Nanobody variants against a Regulator of Vps4 activity protein

The target is the Regulator of Vps4 activity in the MVB pathway protein from Lamiales, possibly one domain of it.

Target sequence: MLASLAISRIAIIKNLHTVKCSQAESDVIQLLKLGHQNQAIVRVEQVIKEQNILDAYVLIENYCYLLVERAEMVKNSRECPAELKETVSTLIFAASRCADFPELQEIRVLFTSKFGKEFAKSSVELENNCTVYPKMIQRFSTQQPSLESRQNLLKQIAKHNGITLQLDHDEVFDISNTVKQKDEQLHMHTSNE

Starting nanobody, numbered sequentially along the chain, as is the target: QVQLVESGGGLVQAGGSLRLSCAVSGRTFSGLATGWFRQAPGKEREFVAGINWYGKTSYVADSAKGRFTISRDNAKNSVYLQMDSLKPEDTALYYCAAGDAASKLRLLRADYWDYWGQGTQVTVSS

Structure prediction before any mutation:
Amino acid sequence: MLASLAISRIAIIKNLHTVKCSQAESDVIQLLKLGHQNQAIVRVEQVIKEQNILDAYVLIENYCYLLVERAEMVKNSRECPAELKETVSTLIFAASRCADFPELQEIRVLFTSKFGKEFAKSSVELENNCTVYPKMIQRFSTQQPSLESRQNLLKQIAKHNGITLQLDHDEVFDISNTVKQKDEQLHMHTSNE
Amino acid sequence: QVQLVESGGGLVQAGGSLRLSCAVSGRTFSGLATGWFRQAPGKEREFVAGINWYGKTSYVADSAKGRFTISRDNAKNSVYLQMDSLKPEDTALYYCAAGDAASKLRLLRADYWDYWGQGTQVTVSS
Repeated sequence: MLASLAISRIAIIKNLHTVKCSQAESDVIQLLKLGHQNQAIVRVEQVIKEQNILDAYVLIENYCYLLVERAEMVKNSRECPAELKETVSTLIFAASRCADFPELQEIRVLFTSKFGKEFAKSSVELENNCTVYPKMIQRFSTQQPSLESRQNLLKQIAKHNGITLQLDHDEVFDISNTVKQKDEQLHMHTSNE
Repeated sequence: QVQLVESGGGLVQAGGSLRLSCAVSGRTFSGLATGWFRQAPGKEREFVAGINWYGKTSYVADSAKGRFTISRDNAKNSVYLQMDSLKPEDTALYYCAAGDAASKLRLLRADYWDYWGQGTQVTVSS
């Protein structure tokens, strides 16, 4: 079954991006340990990008599992079943954004043939009445993460590693306090994990 | 849209076991991860366990590893937390949560989860 082949490819893709995400997070942690907060806030963007990619493929994987479970319903229907409209339209949309995923492209072709070109077109072009899952659209967005999103993730990473942050505008911060607080990194030992 | 109803809490002796249940209703379609958080008085809500849709990937917090098991019954739209070898420090209000299927890094964050139950109290006496 084509959905099962797609799941197998997703496992490979997820492993790749899990490694990339872990490497990016390690880079952020190292920058924080060195006191390079400005560089860390820039580098954390890569962590967000890798998390979004992973989340998109986890969602595709879940839709593929549902298709396997509902295979008879799909085979027996002339129109896309109402309970599967989100799944099918979202997979067609994802296929239009994932050029290097041949099994997903074949799923798109199959669904286009089975449920019609108008259904597939509305899913790709995000027409007003499409049933594409909005968070999948967000996961494939090329927009840069907001400063707020980057700051929030940096706070989370710092907490998990026992590191104290300064997240306000550094133009207005008193640098003398930073010099006197070099030893504050003592209770921020990341090895205590 | 999505409603979560926890059950199965109660008073138990240290070393004992409880099984929490969470019934998920409303929109229960694919893409939902489900999980458990807990909150002791005066503490922040903390991750306990999470599971992606269809139960292929699950995670358990280090504090509960080896003692707690999360499972899912997709036919009943229910998620379960089996808690064994309970300790007094496990005493907390336990919340069921639901959100998008996501990587482990997202599931550990309380602010990731879109839907929450009202909680069920677990009290472990010494």

None of these binders has been made or assayed, so every structure and every effect on binding is a prediction.

The first design carries N52R in CDR2, where the binder's asparagine only grazes target V58. Predicted affinity is higher, and this design becomes the incumbent, the best so far. In a shifted pose, the arginine packs against V58 and forms a salt bridge with target E61, despite the like charge of target K14 nearby. Binder D100 also gains a salt bridge to target R139. The longer side chain probably helps by reaching surface that asparagine could not.

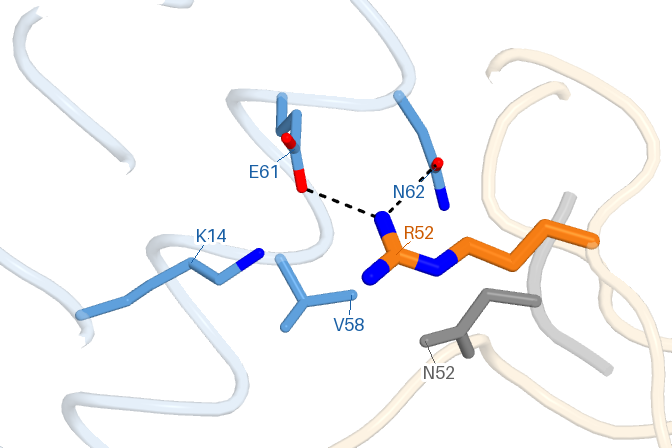
N52R with target K14, V58, E61 and N62, showing the old side chain in gray, the new one in orange and target residues in blue. Dashes in these pictures mark polar contacts in a single prediction; a bond that most other predictions lack is treated as absent in the text.

G55T alters a CDR2 glycine that lies at the fringe of target Y65. The design ranks worse and yields no reliable pose. Glycine permits backbone angles that a branched residue resists, so the loop may need its flexibility here.

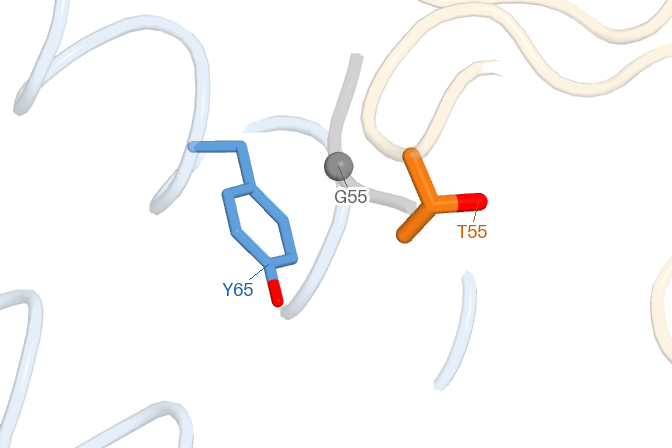
G55T beside target Y65.

R52W replaces the binder arginine that lies on target V58 and pairs with E61. Predicted affinity is about the same, and the incumbent keeps its arginine. The pose shifts, and tryptophan retains the V58 packing without the salt bridge or the like charge near K14. Since such different residues serve comparably, covering V58 seems to matter more than charge.

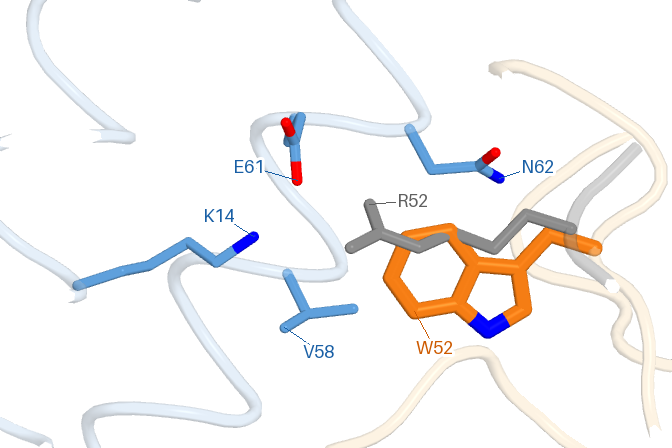
R52W with target K14, V58, E61 and N62.

Y54S changes the CDR2 tyrosine that rests against target L66 and E69. This design ranks far worse, and its placement on the target is uncertain. Serine keeps a hydroxyl but lacks the ring, which likely supplies a broad packing surface against this helix.

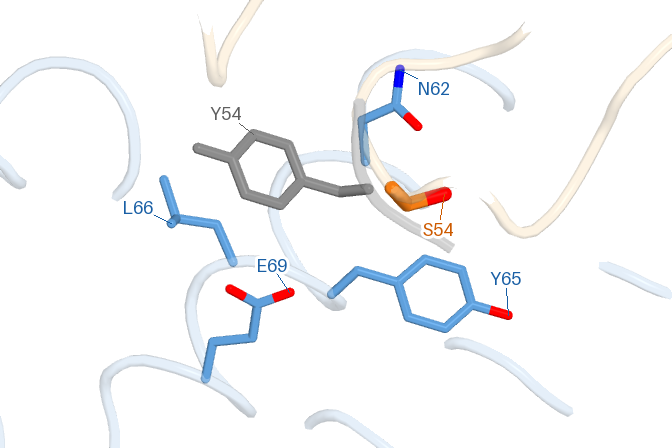
Y54S, laid onto the earlier design's pose, with target N62, Y65, L66 and E69.

In CDR3, D114S replaces an aspartate that forms a salt bridge with target K135. Predicted affinity is lower, with no dependable model of the complex. The loss of a negative partner for the lysine is the likely cause.

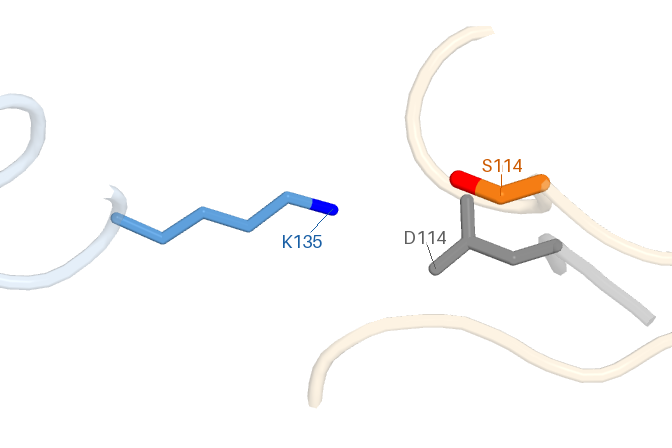
D114S beside target K135.

G31I puts a side chain on a CDR1 glycine that only brushes target N62. The design ranks better and is the new incumbent. The backbone at position 31 now hydrogen-bonds to N62, and in the shifted pose binder F29, S30 and L32 settle against target L66, Y133 and V58, respectively. Isoleucine may shape the loop so that its neighbors fit more closely. The gain comes even though the salt bridge from binder R52 to E61 is lost.

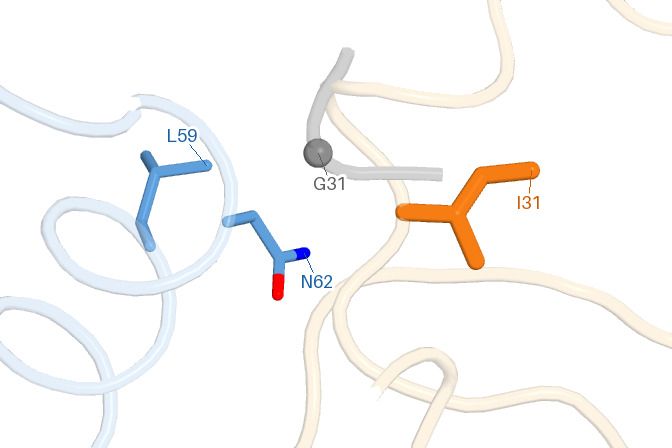
G31I with target L59 and N62.

R27T changes a CDR1 arginine that pairs with target E86 and leans on Y133. The result ranks worse. Threonine makes no lasting contact with the target, probably because it is too short to reach either partner and has no charge to offer the glutamate.

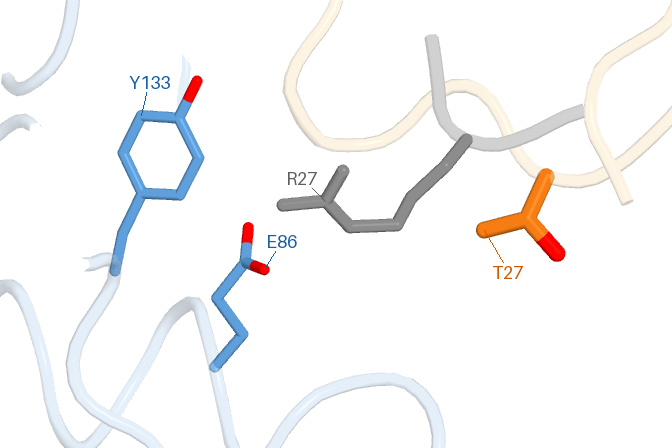
R27T with target E86 and Y133.

The CDR3 leucine replaced in L105R packs among target E25, L153, Q156 and I157, and its backbone hydrogen-bonds to Q156. Predicted affinity is lower. Arginine forms a salt bridge with E25 but gives up the leucine's contacts, and several CDR1 contacts go as the pose moves. An ion pair at the rim apparently cannot repay the loss of nonpolar packing.

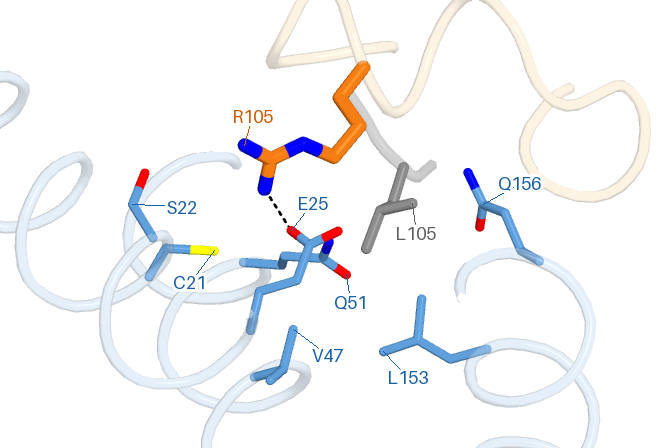
L105R with target C21, S22, E25, V47, Q51, L153 and Q156.

S30N alters the CDR1 serine that lies against target Y133. The design ranks far worse. Asparagine still packs on Y133, while binder R27 loses its salt bridge to target E86 and other polar contacts appear elsewhere. These exchanges do not readily explain so large a drop.

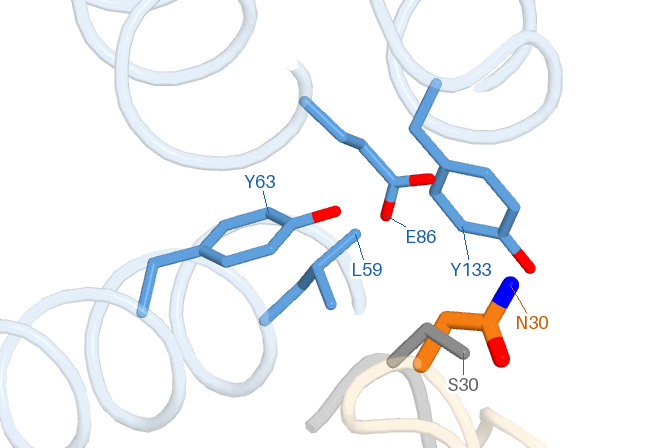
S30N with target L59, Y63, E86 and Y133.

Y54N returns to the CDR2 tyrosine, which in the incumbent packs against target N62 and Y65. Predicted affinity is lower. Asparagine finds no steady partner, and the shifted pose loses CDR1 packing, although binder W53 picks up N62. Taken with the serine result, this suggests that a small polar group cannot stand in for the ring.

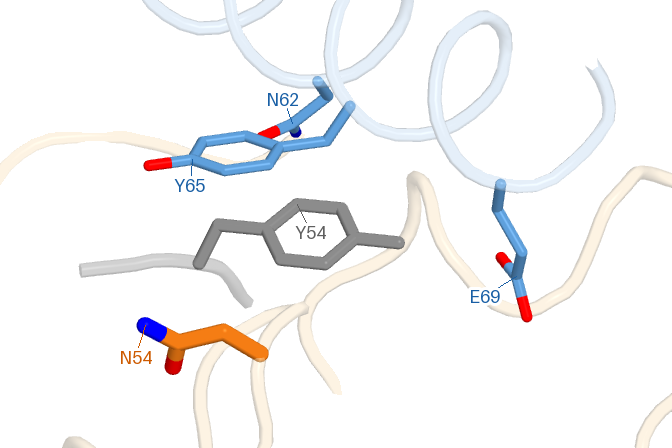
Y54N with target N62, Y65 and E69.

S103F changes a CDR3 serine that both hydrogen-bonds to and packs against target Q51. The design ranks far worse, and no trustworthy pose emerges. Phenylalanine cannot make the side-chain hydrogen bond and is probably too bulky for this polar spot.

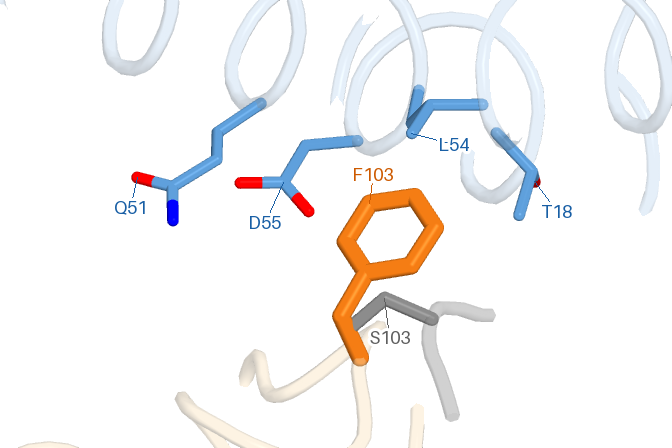
S103F with target T18, Q51, L54 and D55.

S30P revisits the CDR1 serine that touches target Y133. Predicted affinity is far higher, and this design takes over as the incumbent. Proline itself makes only glancing contact with target N62, but the pose shifts around it. Binder T28 now packs on and hydrogen-bonds to target E86, replacing the salt bridge from R27, and binder I31 packs against N62, while F29 and L32 lose contacts. Proline restricts the backbone and may hold CDR1 in a favorable shape, which the more flexible serine and asparagine would not enforce.

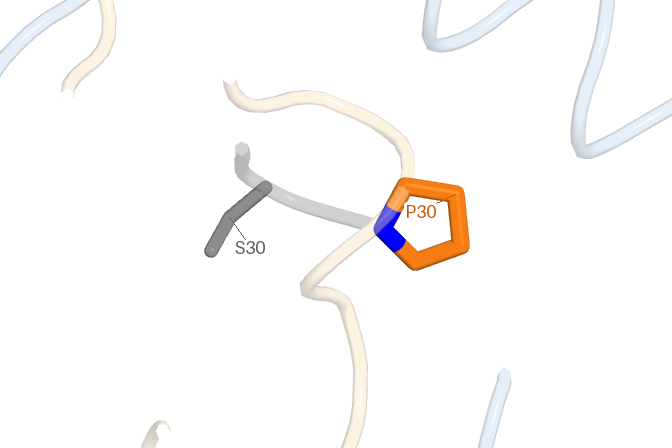
S30P, with the old binder laid onto the new pose and no target residue close enough to be drawn.

Y112N replaces a CDR3 tyrosine that packs on target S191 and hydrogen-bonds to its backbone. The design ranks about the same, and the incumbent stays. Asparagine has no persistent contact with the target, so the tyrosine's hold on this loop near the end of the chain seems to contribute little.

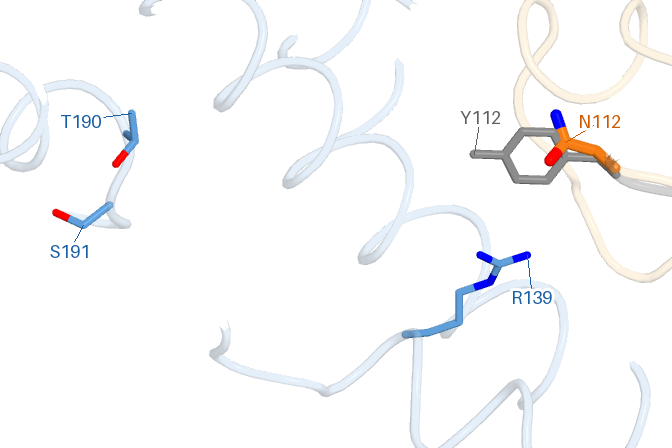
Y112N with target R139, T190 and S191.

I31M changes the CDR1 isoleucine that now packs against target N62, Y63 and Y133, with its backbone bonded to N62. Predicted affinity is far lower. Methionine keeps the N62 and Y63 contacts but misses Y133. The pose shifts, and target E86 trades binder T28 for R27 again. Isoleucine's branched, less flexible shape probably supports the loop in a way that neither methionine nor glycine can.

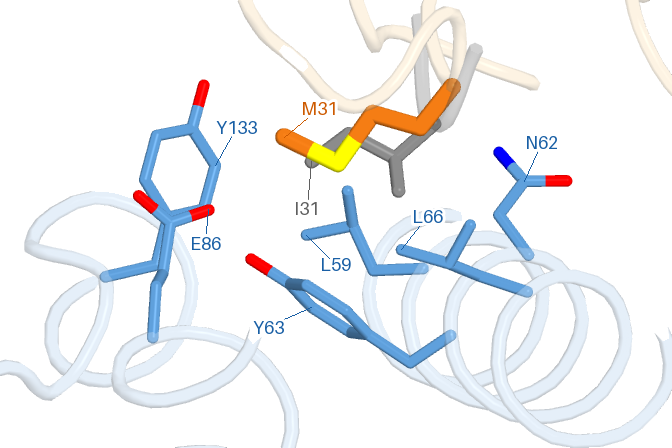
I31M with target L59, N62, Y63, L66, E86 and Y133.

A102M lengthens a CDR3 alanine that packs against target D55 and V58 and makes a backbone hydrogen bond to D55. The design ranks far worse. Methionine hardly touches either residue, and the altered pose also loses the contact between binder T28 and target E86. The larger side chain likely pushes the loop off a helix that alanine lets it approach closely.

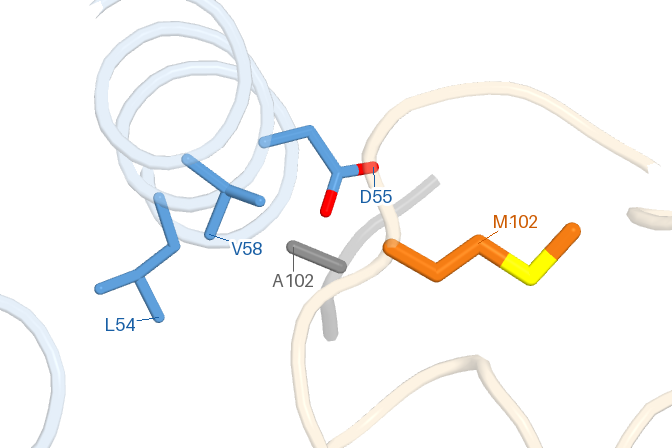
A102M with target L54, D55 and V58.

Y112E puts an acid in place of the CDR3 tyrosine that rests on target S191. Predicted affinity is far lower. Glutamate only skims target K135 and R139, forming no salt bridge, and the pose shifts at the expense of the T28 and I31 contacts with target E86 and N62. Because neutral asparagine is tolerated, the added charge is a likelier cause than the missing ring. It may disturb the pairing of binder D100 and D114 with this basic patch, though the contacts do not establish that.

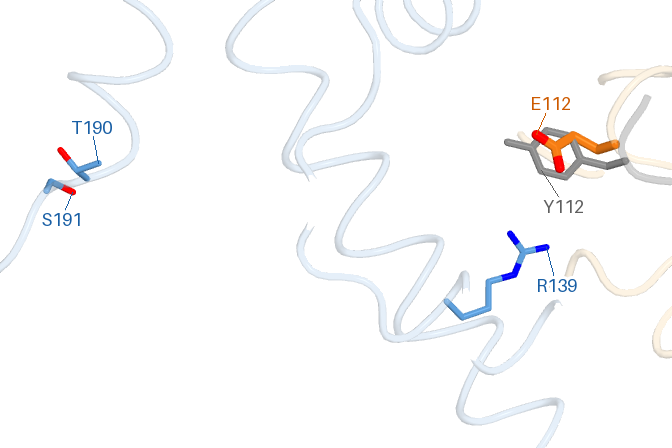
Y112E with target R139, T190 and S191.

The best design overall is S30P + G31I + N52R, which ranks far better than the start and has a confidently predicted interface.

Its sequence is: QVQLVESGGGLVQAGGSLRLSCAVSGRTFPILATGWFRQAPGKEREFVAGIRWYGKTSYVADSAKGRFTISRDNAKNSVYLQMDSLKPEDTALYYCAAGDAASKLRLLRADYWDYWGQGTQVTVSS

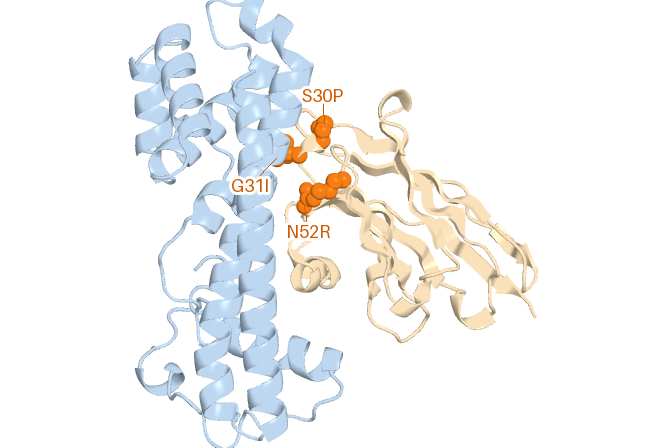
The whole final complex, with the target in pale blue, the binder in pale orange and the side chains that differ from the start as orange spheres.

Against this target, the predictions favor a conformationally restrained CDR1, with proline at 30 and isoleucine at 31. In that arrangement I31 lies against target N62, Y63 and Y133, and binder T28 engages target E86. In CDR2 they favor a large residue at 52 to cover target V58, tyrosine at 54 along the helix from N62 to E69, and glycine at 55.

In CDR3 they favor small residues at 102 and 103 beside target Q51, D55 and V58, and leucine at 105 against target Q156 and I157. The modelled interface also matches charges, with binder R106 on target D55, binder D100 on K135 and R139, and binder D114 on K135, although of these only D114 was varied.

The predictions disfavor bulk at binder positions 102 and 103, small polar residues at 54, asparagine at 30, methionine at 31, threonine at 27 or 55, and loss of the acid at 114. They also disfavor arginine at 105 and glutamate at 112, even though each has an opposite charge nearby on the target.